Q: A phenylalanine sits just past the end of a strand in our target, a DUF4440 domain-containing protein. How does the nanobody meet that site?

Target: MSADEARLLELLDAQTAAWAAGDGVAFAATFTEDADFVSVIGEFVRGRARLAEVMQQGFDGFMKGTRLSSPRETTIRFPAPDVAVLVTNGVCVLRDGANTCRSEDLSIQTRTAVRVNGQWLFTSFQNTRIRSAP

Starting nanobody: QVQLVESGGGLVQAGGSLRLSCAASGFIQSNSLSGWYRQAPGKQRELVAAINTDGESKYADFVEGRFTISRGNAKNTVYLQMNSLSVEDTAVYYCATLYEESKGRYVLYWGQGTQVTVSS

Here is the predicted structure of the unmutated complex.
Amino acid sequence: MSADEARLLELLDAQTAAWAAGDGVAFAATFTEDADFVSVIGEFVRGRARLAEVMQQGFDGFMKGTRLSSPRETTIRFPAPDVAVLVTNGVCVLRDGANTCRSEDLSIQTRTAVRVNGQWLFTSFQNTRIRSAP
Amino acid sequence: QVQLVESGGGLVQAGGSLRLSCAASGFIQSNSLSGWYRQAPGKQRELVAAINTDGESKYADFVEGRFTISRGNAKNTVYLQMNSLSVEDTAVYYCATLYEESKGRYVLYWGQGTQVTVSS
């Protein structure tokens, strides 16, 4: 348990901070150049540059003023020394100043991270809406 | 079952001090990466301070030397000493611990939070 886990948690925090700031470039900067991003509706966004554009369009429109909730549960495992898999469970997009998720808005997300030149970055993201969530 | 319980929050005047405590049950917190986060209404939860298994600490820039994270002698408790508090420090403070539940698998546990309110 060491610097790698702390850096991965910091990387997650950077994503939520970028979302709250409405900053598509900062959000995408947490990903590798060739990352794959799959949204809750199955939209497939390939590459950091395109992700920055897509996220910025959302932040300028329907996601304006929103925040990401803190997950109810976060897990990290290292299947190889330079590879990590993260799962964040019980997250949602918070709207209108809300501080808690409605059950119908809850999602679970998987990310794969790689360490390249001493830096951890996410290289994949998948978001799934939780059905029949409590 | 793992549980983290915060205590020590409350109302304090600007310039004052508080000491937050986080007690773990169900595991030994001293072998874990632990930290304090805070969240003001309508804001993102943000890291305040972290302490690793070797006792090395890190602080958010906004701390500016005012807070100190430490472990208790029994290593089941993590503290946050907060000095020179200002209104901007008003938030719910959460204890968090990244615990290895099995080999190579880590789970981040959260406490319920303790309110800190700084009046001018």

A: Its CDR3 pairs backbone to backbone with target T74, I76 and that phenylalanine, F78. Nanobody side chains reach the target's first helix, and the framework meets the loop around target R67. Numbering is sequential along each chain, without an antibody scheme. All structures and binding effects here are computer predictions, not measurements.

Q: Call the best nanobody so far the parent sequence. What does E101->I + G104->N do to it?

A: E101 has no lasting contact, and G104 makes a backbone hydrogen bond with target F78. The variant is predicted to bind more tightly and becomes the parent sequence. N104 keeps the bond and adds a side chain against F78, which may help, though the two changes are not separated.

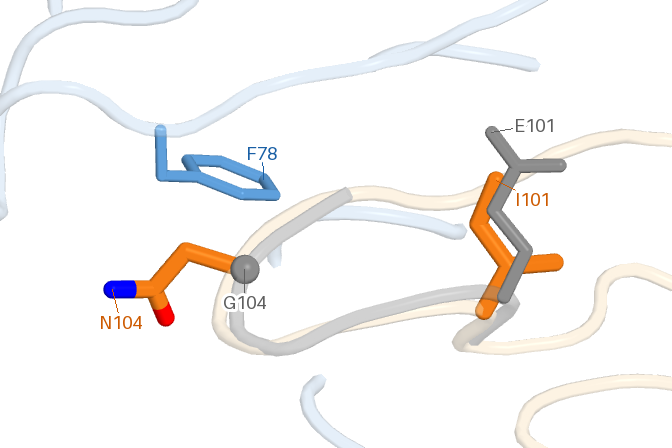
G104->N + E101->I with target F78, showing old side chains in gray, new ones in orange and target residues in blue. Throughout, dashed lines are the polar contacts of just the one model drawn; only those that persist from model to model count as bonds in the text.

Q: What about S32->I + L98->I?

A: S32 grazes target M1, and L98 rests on target E5. This variant is expected to be a much weaker binder and is dropped. It has no reliable pose, so contacts cannot explain why.

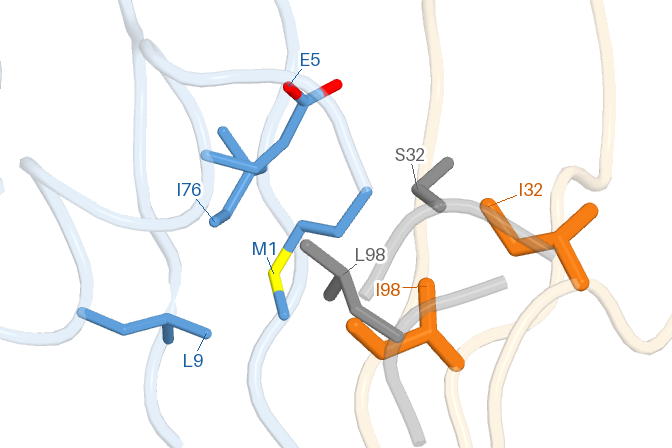
L98->I + S32->I with target M1, E5, L9 and I76.

Q: And N52->L + T53->K + V107->R?

A: N52 touches target M1, T53 only brushes it, and V107 lies on target T75. The combination is predicted to be beneficial and is kept. L52 covers target S2 and A3, K53 makes a backbone hydrogen bond to S2, and R107 retains T75 while forming a salt bridge with target E73. Either the closer fit on the helix or the charge pairing could contribute.

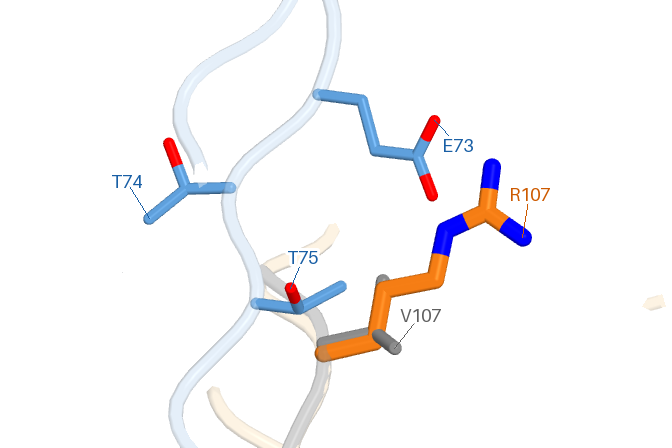
V107->R with target E73, T74 and T75.

Q: How does Y106->W + R107->Y fare?

A: Y106 hydrogen-bonds to target E5, lies against E5 and F78, and pairs with the I76 backbone; R107 contacts target E73 and T75. The variant is predicted to bind far more weakly and is discarded. W106 pairs with target T74 instead, and Y107 touches target R72 and E73 without a salt bridge. The larger ring may push CDR3 out of register.

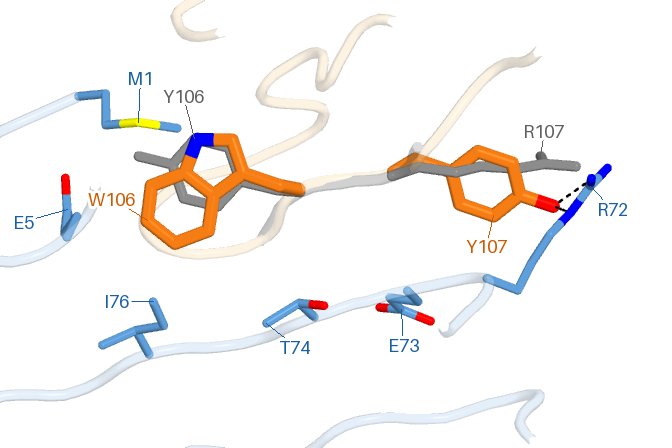
Y106->W + R107->Y, with the old binder laid onto the new pose, beside target M1, E5, R72, E73, T74 and I76.

Q: What happens with L33->D + Y106->W + L108->I?

A: L33 sits on target E5 and A6, Y106 spans target E5 and F78, and L108 meets target L9 and T74. These changes are predicted to be strongly deleterious and are dropped. No dependable pose emerges, so repulsion between D33 and target E5 is only a guess.

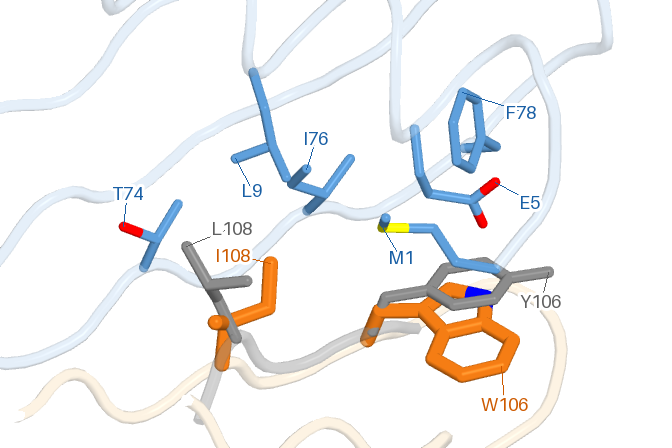
Y106->W + L108->I with target M1, E5, L9, T74, I76 and F78.

Q: And N104->K + Y106->V?

A: Both old residues touch target F78, and Y106 also bonds to target E5. A much weaker binder is expected, so the parent sequence stays. Their backbone bonds survive, but the packing against F78 and the hydrogen bond to E5 vanish, suggesting that backbone pairing alone is not enough.

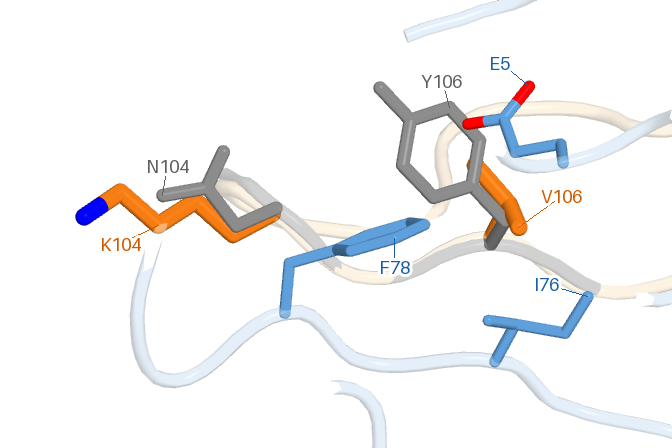
Y106->V + N104->K with target E5, I76 and F78.

Q: What does L52->T + N104->G + R105->L do?

A: L52 covers target S2 and A3, N104 holds target F78, and R105 lies against the similarly charged target R77. The variant is predicted to bind far more weakly and is set aside. All three new residues merely skim the target, so the grip probably loosens on both helix and strand.

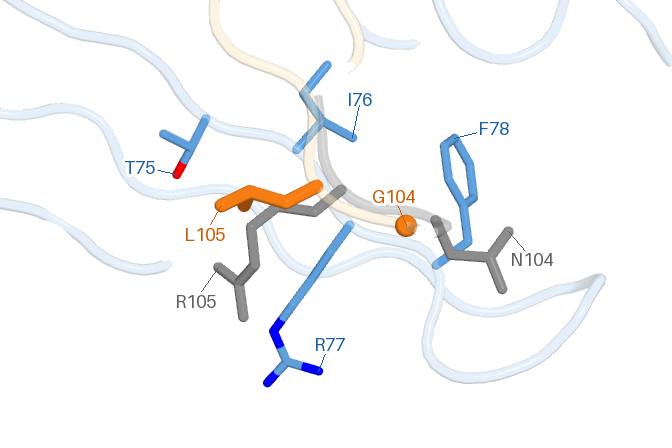
N104->G + R105->L with target T75, I76, R77 and F78.

Q: How about K103->P + R105->L?

A: K103 has no stable contact, while R105 leans on target R77. The pair is predicted to be neutral and is not adopted. L105 touches R77 without the charge repulsion, but nanobody R45 loses its hydrogen bond to target S70, perhaps offsetting any gain.

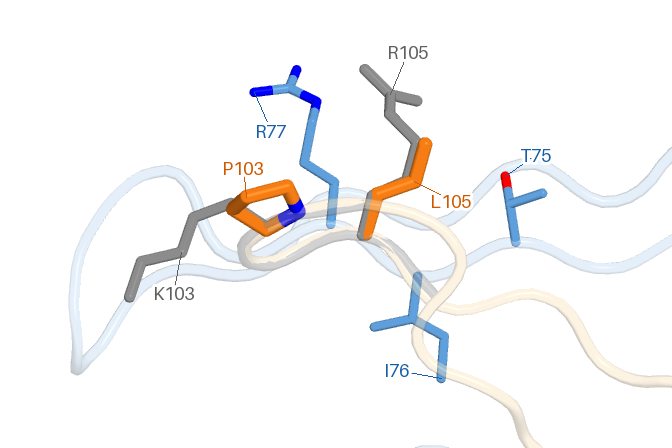
R105->L + K103->P with target T75, I76 and R77.

Q: And K53->P + Y106->I?

A: K53 has a backbone bond to target S2, and Y106 engages target E5, I76 and F78. This is expected to be a far weaker binder and is rejected. Proline, which has no backbone NH, loses the S2 bond. I106, like valine earlier, keeps the backbone pairing but lacks the E5 hydrogen bond and F78 contact. Either change could be responsible.

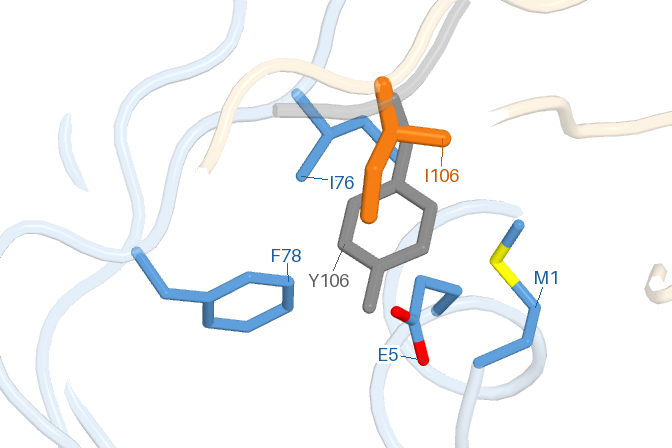
Y106->I with target M1, E5, I76 and F78.

Q: What comes of L33->I + N104->G + R105->L?

A: L33 touches target E5 and A6, N104 target F78, and R105 target R77. The set is predicted to be highly deleterious and is dropped. The nanobody docks differently, with I33 on target M1 and G104 paired with target I76. Both variants that restore G104 fare badly, hinting that flexible glycine anchors this loop poorly.

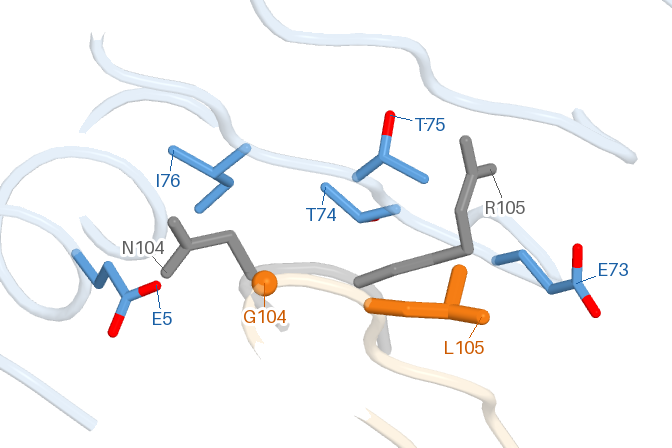
N104->G + R105->L, with the old binder laid onto the new pose, beside target E5 and E73 through I76.

Q: What about S30->G + R105->L?

A: S30 makes no regular contact, and R105 adjoins target R77. Predicted binding is essentially unchanged, and the parent sequence stands. G30 is also free of the target and L105 still meets R77, so removing the like charge seems to matter little.

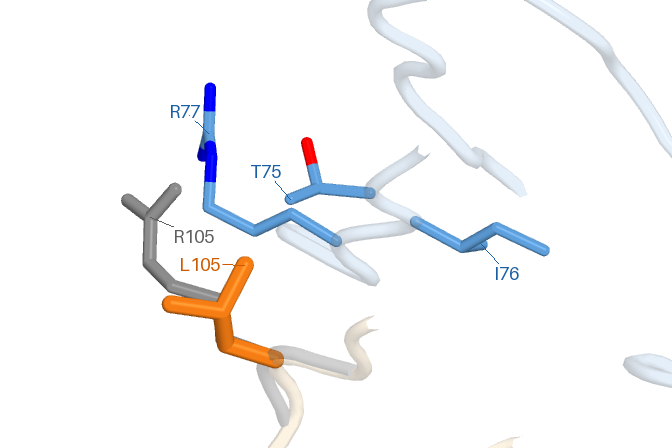
R105->L with target T75, I76 and R77.

Q: And Y99->I + R105->L?

A: Y99 has no persistent contact, and R105 again borders target R77. This variant is expected to be a stronger binder and becomes the parent sequence. L105 rests on R77; nanobody Q44 gains packing against target R67, while R45 loses its bond to target S70. The neutral variants containing L105 point toward a role for I99, but it has no lasting contact to explain the gain.

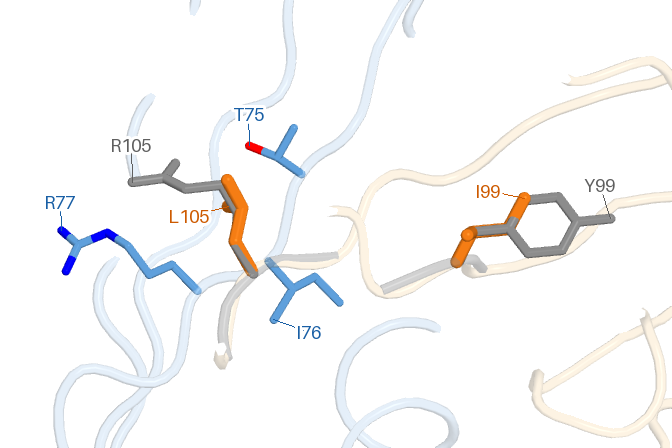
R105->L + Y99->I with target T75, I76 and R77.

Q: How does L98->M + N104->M do?

A: L98 nestles against target E5 and I76, and N104 against target F78. The variant is predicted to bind much more weakly and is discarded. Those contacts persist, and M98 even reaches target L9, so the contacts leave this result unexplained.

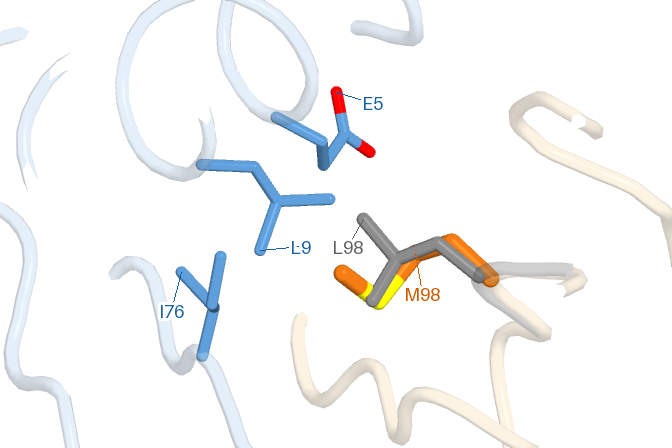
L98->M with target E5, L9 and I76.

Q: What of L105->F + L108->I?

A: L105 touches target R77, and L108 links target L9 and T74. The pair is predicted to be deleterious and is not kept. F105 adds target T75, and nanobody R107 regains a lapsed salt bridge with target E73, but I108 loses L9. Isoleucine's branching may keep it from reaching the helix.

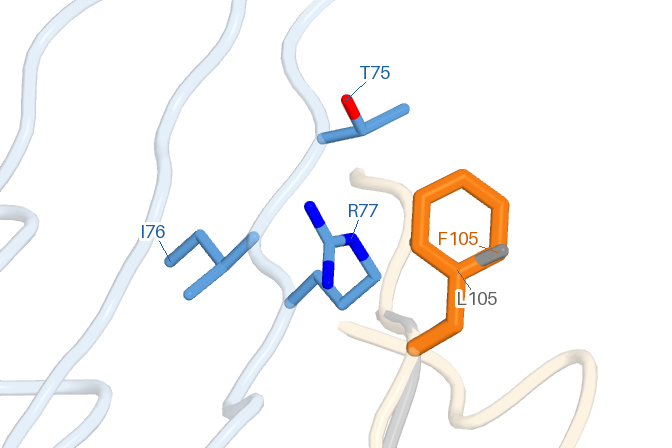
L105->F with target T75, I76 and R77.

Q: And S30->G + L33->I + S102->A?

A: Only L33 has consistent contacts, with target E5 and A6. A weaker binder is expected, so the parent sequence remains. I33 loses A6, nanobody L52 leaves target A3, and K53 loses its bond to target S2. The altered shape at 33 may unsettle the fit along the helix.

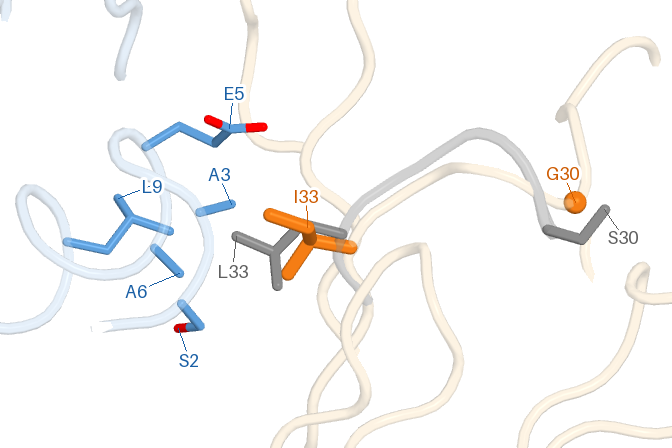
L33->I + S30->G with target S2, A3, E5, A6 and L9.

Q: What happens with N31->I + S57->L + L105->Y?

A: N31 and S57 have no steady partners, and L105 lies on target R77. These changes are predicted to be neutral and are left out. Y105 adds target T75 and nanobody S32 bonds to target E5, but nanobody L33 and Q44 lose packing, so gains and losses may cancel.

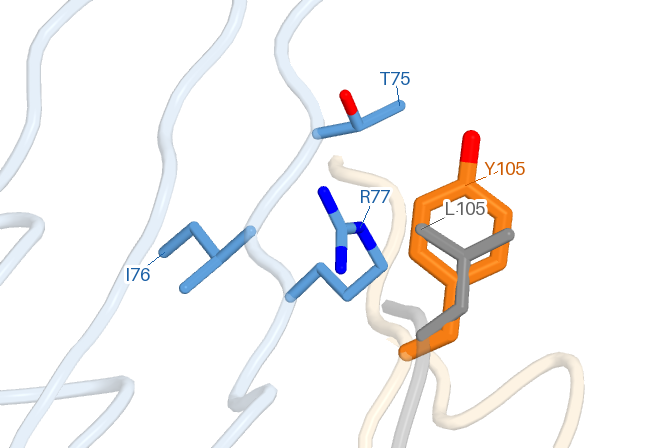
L105->Y with target T75, I76 and R77.

Q: How about L52->G + K53->S?

A: L52 covers target S2 and A3, and K53 both touches and bonds to S2. The variant is predicted to bind more weakly and is dropped. Neither small replacement stays in contact, which probably frees the start of the target helix.

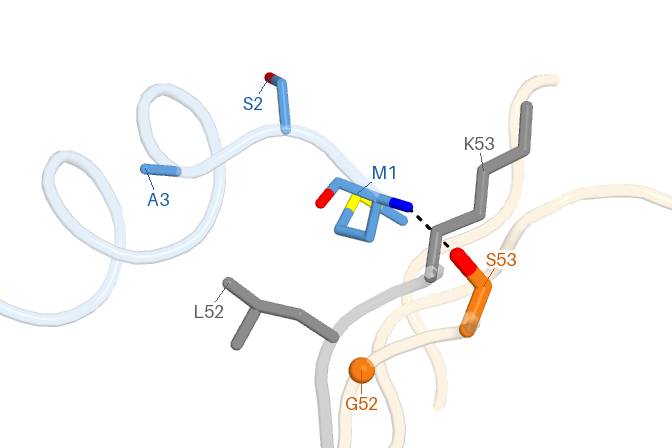
L52->G + K53->S with target M1, S2 and A3.

Q: Which design comes out best overall?

A: The one carrying N52->L + T53->K + Y99->I + E101->I + G104->N + R105->L + V107->R. It is predicted to bind far more tightly than the starting nanobody, with a confidently modelled interface.

Its sequence: QVQLVESGGGLVQAGGSLRLSCAASGFIQSNSLSGWYRQAPGKQRELVAAILKDGESKYADFVEGRFTISRGNAKNTVYLQMNSLSVEDTAVYYCATLIEISKNLYRLYWGQGTQVTVSS

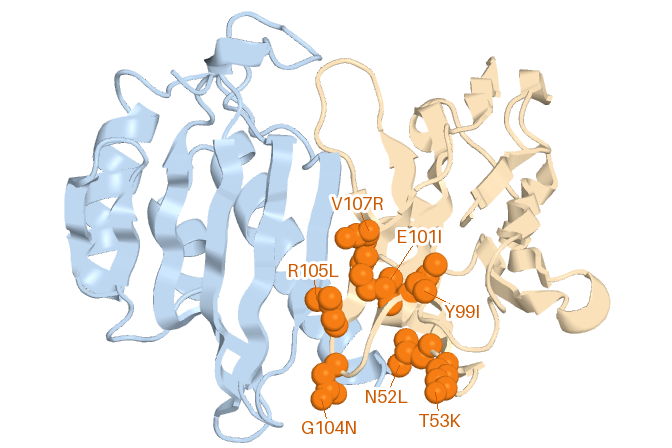
The final complex, with the target pale blue, the binder pale orange and side chains that differ from the start as orange spheres.

Q: So what does this target want from a binder?

A: The predictions favor a CDR3 whose positions 104, 106 and 108 pair with the backbone of target F78, I76 and T74. Since changes come in groups, individual preferences are inferences. Tyrosine suits 106, offering a hydroxyl to target E5 and a ring to F78; every variant replacing it is predicted to bind far more weakly. Asparagine is favored at 104, and leucines at 33, 52, 98 and 108 supply nonpolar packing along the target helix.

Around that core, nanobody K53 bonds to target S2, R107 rests on target T75, Y37 bonds to target D13, K58 pairs with target E10, and framework residues 42 to 44 hold the loop at target R67. Position 105 appears tolerant, accepting arginine, leucine or tyrosine. The predictions argue against glycine at 104, small residues at 52, and isoleucine in place of leucine at 33, 98 or 108, where shape seems to matter as well as hydrophobicity.